# Mutating a minibinder against a DUF2384 domain-containing protein

The target is a DUF2384 domain-containing protein from Xanthomonadaceae.

Target sequence: MRHESLLTLVEQYEIANNALDAQRRRVWNAIEAVEPGLAEELLQLFSTSDAASLWLLKASGANQPCPAQAIAEGGAAQVRERVLRTLHGSTA

Starting binder sequence: SEIEEKLKPLIEKVINGDEKTKREASKEIISLLFSIKDANELAKSIFWILRNYGGNAEVVQVVIKVLKLLGFEDSEIAEIIKRYGKLKQ

Backbone model:
């Protein structure tokens, strides 16, 4: 049995998810534009920009800004230091 | 689980691949883990890796990178590896 009102709600949810994904990708593009060195280093950790953007928008806790917000607020150097330490702080 | 089935071939590449293959597989493992939205599923996946492959130094290095990206301090990471990873001497 088809439930047309439920189908409409599911379709609306899928549209909202696609819009959120598009906005996340806009965030990546903006960070790549203002911090191209950091973006390059992130692609040495993550296989895709899509995966890197998930980390960039991941909240660390209730009172901690996500990395993307930290960059926007002038903390790009601290975010970059953290990424570089992850890339290079593990000795081979 | 479905995550474990995706992780197995990638981990095998980290263990057995050449340097280019290890680097690519490491990036794929990190990317896969950060695609997990549920915190409990993420934790279970990390512990599963350590329990089953924690004796391999290169796999442990991938887990260390994931833990650093999650915000753990070096001392916390060392304790997690000591407790859940069994590196054979």
């Amino acid at each position: 049995m088809r439930h047309e009102s439920l189908l409409t709600l599911v379709e609306q949810y899928e549209i909202a998810n696609n819009a959120l994904d598009a906005q996340r990708r806009r965030v990546w593009n903006a960070i790549e534009a203002v911090e191209p060195g950091l973006a390059e280093e992130l692609l040495q950790l993550f296989s895709t920009s899509d995966a890197a953007s998930l980390w960039l928008l991941k909240a660390s806790g209730a009172n901690q800004p996500c990395p993307a917000q930290a960059i926007a607020e002038g903390g790009a150097a601290q975010v970059r230091e953290r990424v570089l330490r992850t890339l290079h702080g593990s000795t081979a | 689980s479905e995550i474990e089935e995706k992780l197995k071939p990638l981990i095998e590449k980290v263990i057995n691949g050449d340097e280019k293959t290890k680097r690519e597989a490491s990036k794929e493992i990190i990317s896969l883990l950060f695609s997990i939205k549920d915190a409990n599923e993420l934790a279970k996946s990390i512990f599963w890796i350590l329990r089953n492959y924690g004796g391999n130094a290169e796999v442990v290095q991938v887990v260390i990178k994931v833990l650093k990206l999650l915000g753990f301090e070096d001392s916390e990471i060392a304790e997690i590896i000591k407790r859940y990873g069994k590196l054979k001497q």

All structures and binding outcomes here are computed predictions, not measurements.

## F34->L

What happens when leucine replaces the binder's F34, which lies in helix 2 against the target's F46, W55 and K58?

The mutant scores below the starting design, which remains the incumbent. It has no reliably modelled binding position. Leucine is hydrophobic too, but probably lacks the broad face that phenylalanine offers these aromatic neighbours.

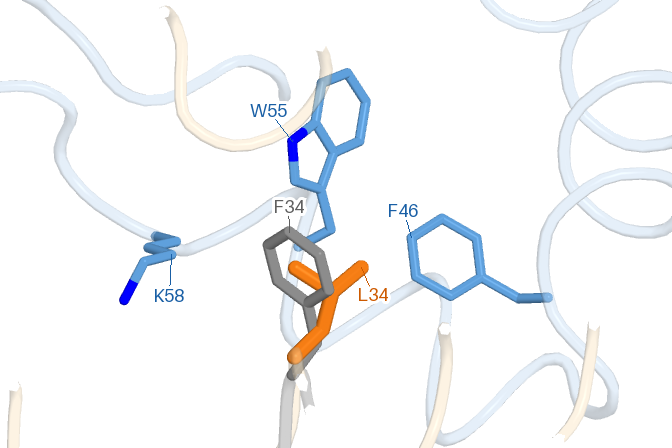
F34->L overlaid on the starting pose near target F46, W55 and K58, with the old side chain gray, the new one orange and target residues blue. In every panel, a dashed line is a polar contact in that particular model; the description keeps to bonds found in a majority of the models.

## F72->L

How does leucine fare in place of F72, a binder loop residue with no consistent contact with the target?

This mutation is predicted to improve binding, and the mutant becomes the incumbent. L72 also stays clear of the target, while the binder's L69 loses touch with target L45. The contacts do not explain the gain.

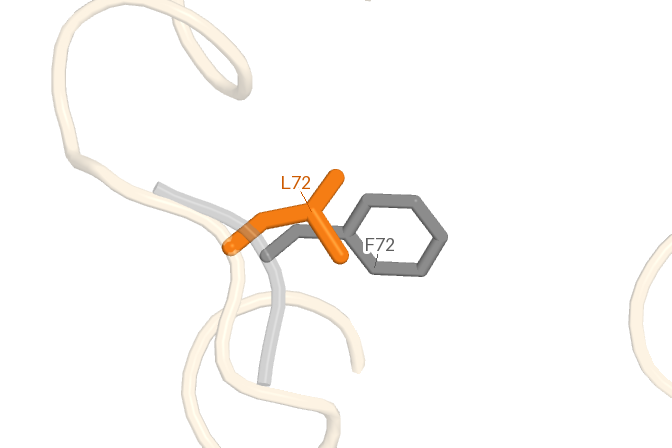
F72->L, with no target residue near enough to draw.

## L69->S

The binder's L69, in helix 4, nestles against target F46, W55 and T86, with backbone hydrogen bonds to W55 and R82. What does serine do here?

It scores far below the incumbent, and its placement on the target is uncertain. A small, polar side chain probably leaves the hydrophobic space beside F46 and W55 unfilled.

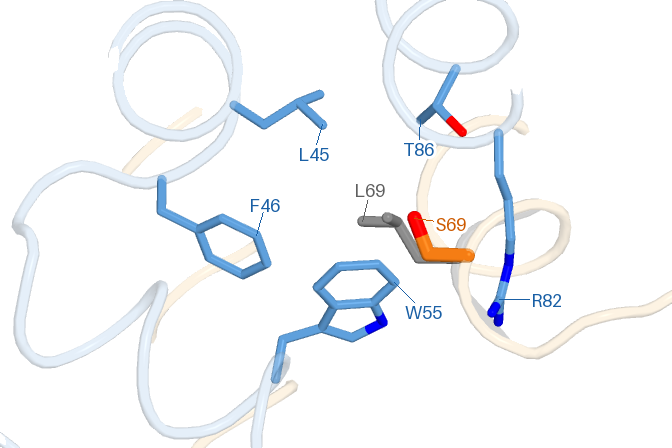
L69->S overlaid on the incumbent's pose, with target L45, F46, W55, R82 and T86.

## L69->I

And if the binder's L69 meets target F46, W55 and T86 as its isomer, isoleucine?

Predicted binding is greatly impaired, with no dependable arrangement of the complex. Isoleucine is similarly greasy but branches closer to the backbone, so shape seems to matter as well as hydrophobicity.

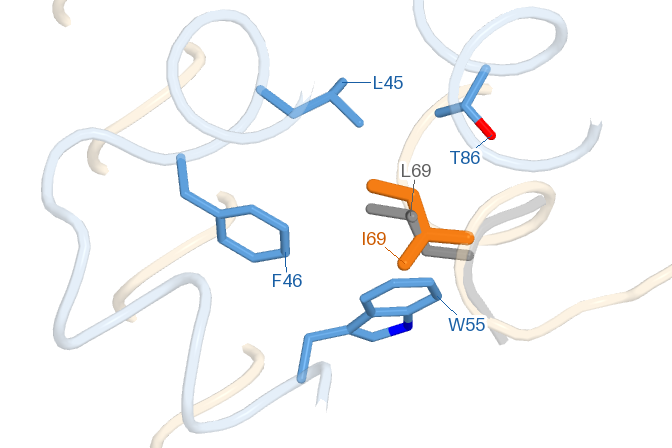
L69->I overlaid on the incumbent's pose, with target L45, F46, W55 and T86.

## K27->R

In helix 2, the binder's K27 lies along target Q44, L45, F46 and S47 and hydrogen-bonds to the backbone of L43. What comes of swapping it for arginine?

The mutant scores far below the incumbent and cannot be docked with confidence. The positive charge remains, but arginine's wide, flat tip may not fit where lysine's compact amine reaches the backbone.

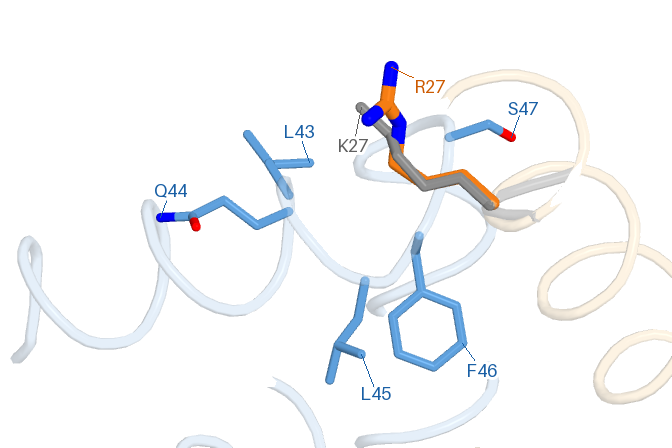
K27->R overlaid on the incumbent's pose, with target L43 through S47.

## F34->Y

What is the effect of adding a hydroxyl to the binder's F34, the ring that meets target F46, W55 and K58?

Tyrosine is predicted to impair binding severely, and the binder's position becomes unclear. The hydroxyl may crowd the site or be buried without a hydrogen-bond partner.

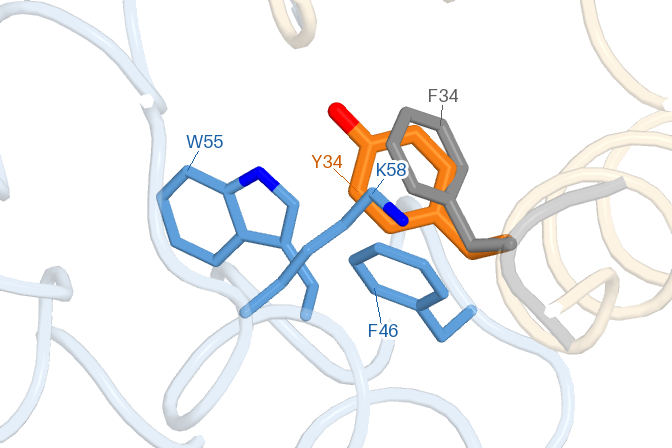
F34->Y overlaid on the incumbent's pose, with target F46, W55 and K58.

## K27->D

The binder's K27 stretches past target Q44 through S47 to the backbone of L43. How does aspartate compare?

It scores far below the incumbent, without a trustworthy model of the complex. Aspartate is short and cannot donate a hydrogen bond to a backbone carbonyl, so it probably loses both the bond and the packing.

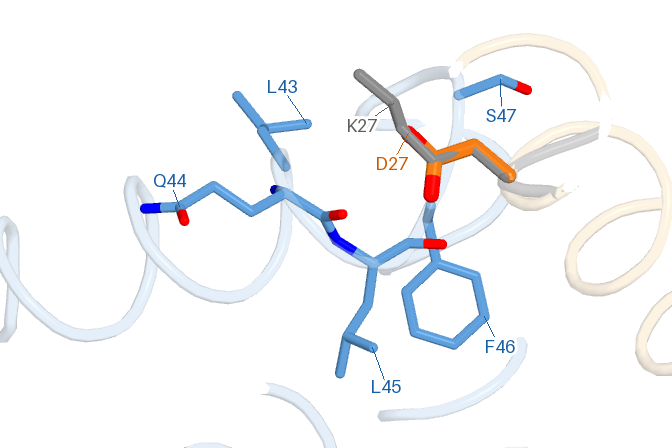
K27->D overlaid on the incumbent's pose, with target L43 through S47.

## F34->E

The binder's F34 touches the positively charged target K58, as well as F46 and W55. What does a negative glutamate do in its place?

Predicted binding suffers a large loss, and no convincing docking emerges. Any attraction to K58 seems to be outweighed by losing the ring and placing a charge against aromatic residues.

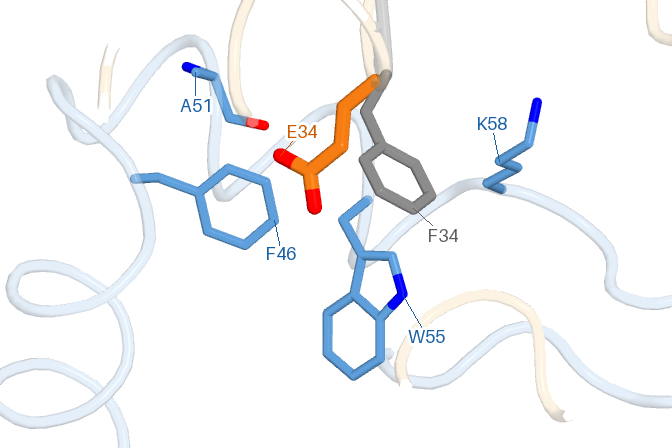
F34->E overlaid on the incumbent's pose, with target F46, A51, W55 and K58.

## K27->E

What about glutamate for the binder's K27, the partner of the target stretch from L43 to S47?

This mutant scores below the incumbent, though by less than the arginine and aspartate mutants. Its placement is again uncertain. Glutamate may preserve some of lysine's slender packing while lacking its hydrogen-bond donor.

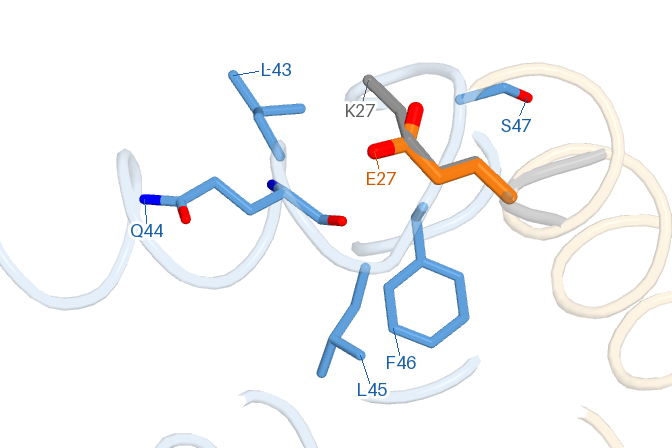
K27->E overlaid on the incumbent's pose, with target L43 through S47.

## I30->V

The binder's I30, in helix 2, rests against target F46. What follows from trimming it to valine?

The mutation is predicted to impair binding greatly, leaving the binder's orientation in doubt. Valine is only a carbon smaller, but that carbon may be what reaches F46.

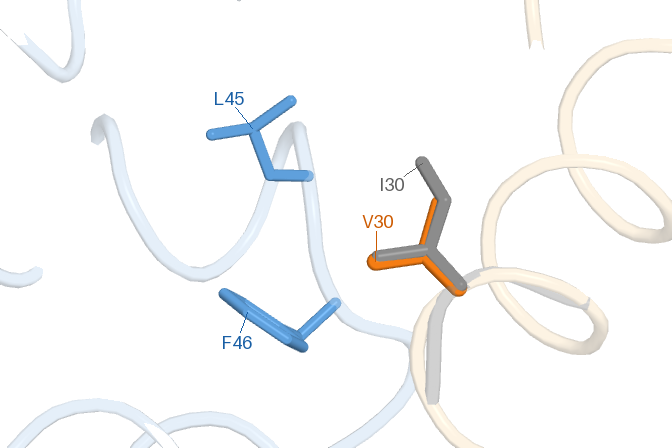
I30->V overlaid on the incumbent's pose, with target L45 and F46.

## L69->Q

How does glutamine perform where the binder's L69 contacts target F46, W55 and T86?

It scores far below the incumbent, with no reliable fit to the target. Glutamine has roughly leucine's bulk, but its polar amide is probably costly to bury here.

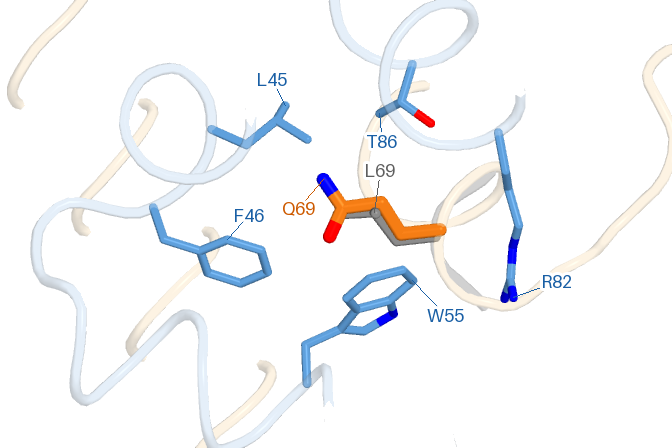
L69->Q overlaid on the incumbent's pose, with target L45, F46, W55, R82 and T86.

## I30->L

What if the binder's I30, beside target F46, keeps its size but takes leucine's shape?

Predicted binding is impaired, less severely than with valine, and the modelled complex is uncertain. Taken together, the mutants suggest that both isoleucine's volume and its branching matter.

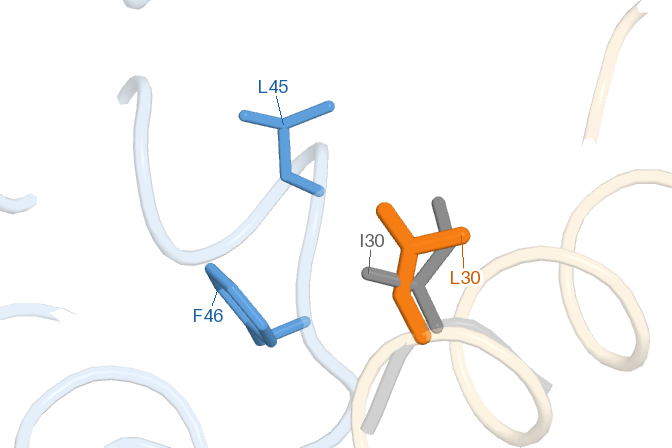
I30->L, with target L45 and F46.

## K68->Y

The binder's K68, in helix 4, touches only target T86. What changes with tyrosine?

The mutant scores far above the incumbent and takes its place, carrying F72->L along. Y68 lies against target R85 and T86 and makes a backbone hydrogen bond with R82. Elsewhere, binder L69 regains target L45, and binder E73 forms a salt bridge with R85. The ring probably covers more surface, and removing a positive charge near the target's arginines may also help.

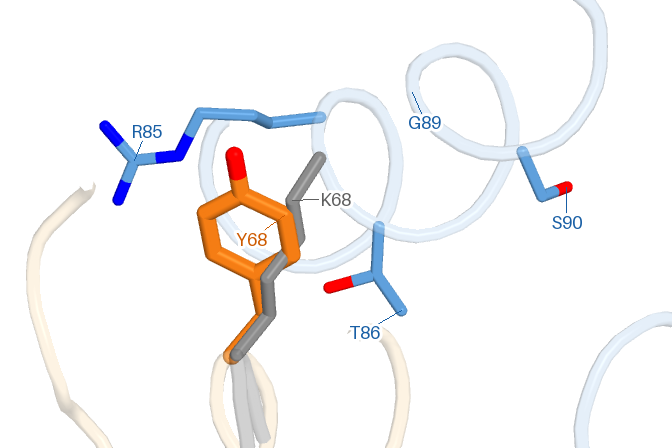
K68->Y, with target R85, T86, G89 and S90.

## K65->Y

A helical turn away, the binder's K65 also leans on target T86. How does the same substitution fare there?

It is predicted to impair binding sharply, and the binder no longer has a well-defined position. With Y68 already beside T86, there may be no room for another ring.

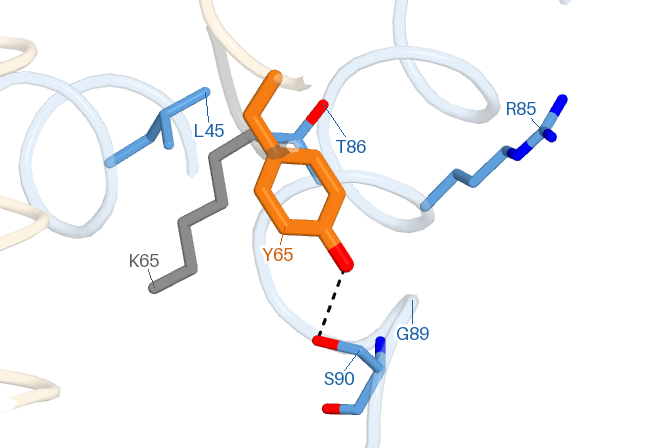
K65->Y, with target L45, R85, T86, G89 and S90.

## F34->W

What happens when the binder's F34, against target F46, W55 and K58, grows into tryptophan?

The mutant scores below the incumbent. W34 keeps F46 and W55 but touches L54 instead of K58. Binder L69 gains a backbone hydrogen bond with target R82 and loses L45. The larger ring seems to shift the fit, and with the other mutants it suggests a site closely matched to phenylalanine.

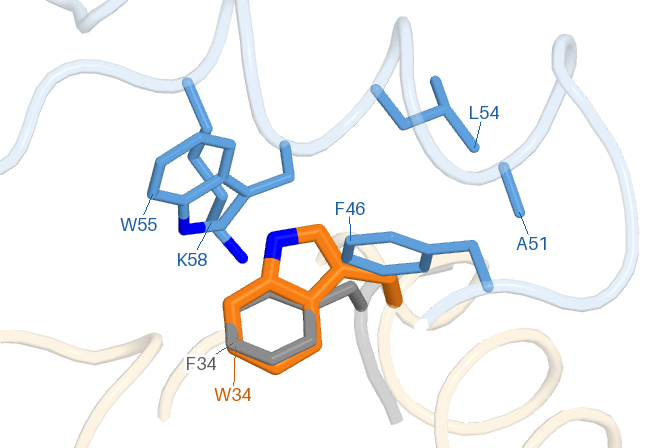
F34->W, with target F46, A51, L54, W55 and K58.

## L69->N

The binder's L69 now contacts target L45, F46, W55 and T86, with a backbone hydrogen bond to W55. How does asparagine do?

It scores far below the incumbent and yields no credible binding arrangement. Asparagine resembles leucine in outline but is polar. Along with serine, glutamine and isoleucine, it points to a need for both leucine's shape and its hydrophobicity.

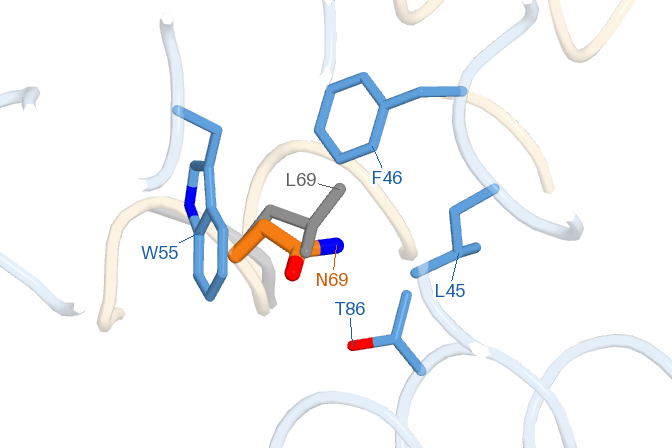
L69->N overlaid on the incumbent's pose, with target L45, F46, W55 and T86.

## A39->D

The binder's A39, in helix 3, has no lasting contact with the target. What does aspartate change?

The mutation is predicted to improve binding and is kept. D39 forms a salt bridge with target K58, the likely source of the gain. Unlike F34->E, it offers K58 an opposite charge while leaving the phenylalanine in place.

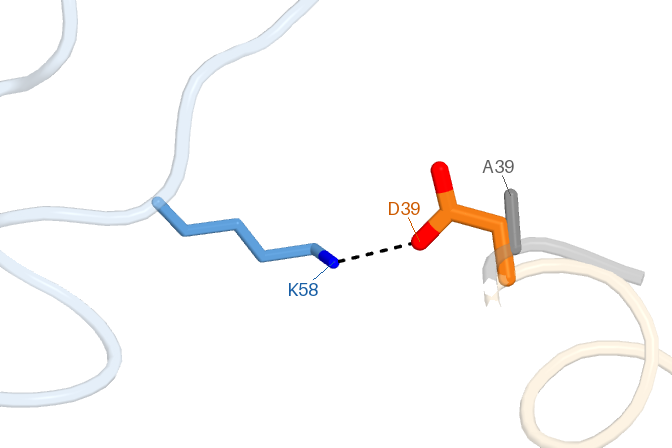
A39->D, with target K58.

## F72->L + K68->Y + A39->D

The best design overall carries these mutations together. It scores far above the starting design, and its interface is predicted with confidence.

Final binder sequence: SEIEEKLKPLIEKVINGDEKTKREASKEIISLLFSIKDDNELAKSIFWILRNYGGNAEVVQVVIKVLYLLGLEDSEIAEIIKRYGKLKQ

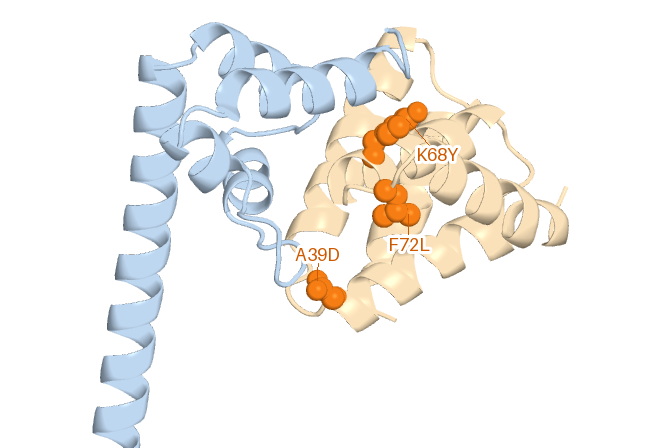
The final complex, with the target pale blue, the binder pale orange and the side chains that differ from the start as orange spheres.

## What does this target want from a binder?

The predictions favor closely fitted hydrophobic side chains around target F46 and W55. The binder supplies I30 against F46, and F34 and L69 against both. Every replacement tried at these positions scores below the incumbent, even the conservative ones.

Along target L43 through S47, they favor the binder's slender K27, with its hydrogen bond to the backbone. Binder S31 hydrogen-bonds to target S47, and binder D74 to target S90, though neither was mutated.

Around that core, the predictions favor tyrosine at binder position 68 against target R85 and T86, lysine over tyrosine at 65, and aspartate at 39 to pair with target K58. Leucine at binder position 72 is also preferred, for reasons the contacts do not reveal.

The changes they disfavor in the binder are polar or charged side chains in the hydrophobic core, altered size or branching there, arginine or an acid at 27, and a tyrosine at 65 next to Y68.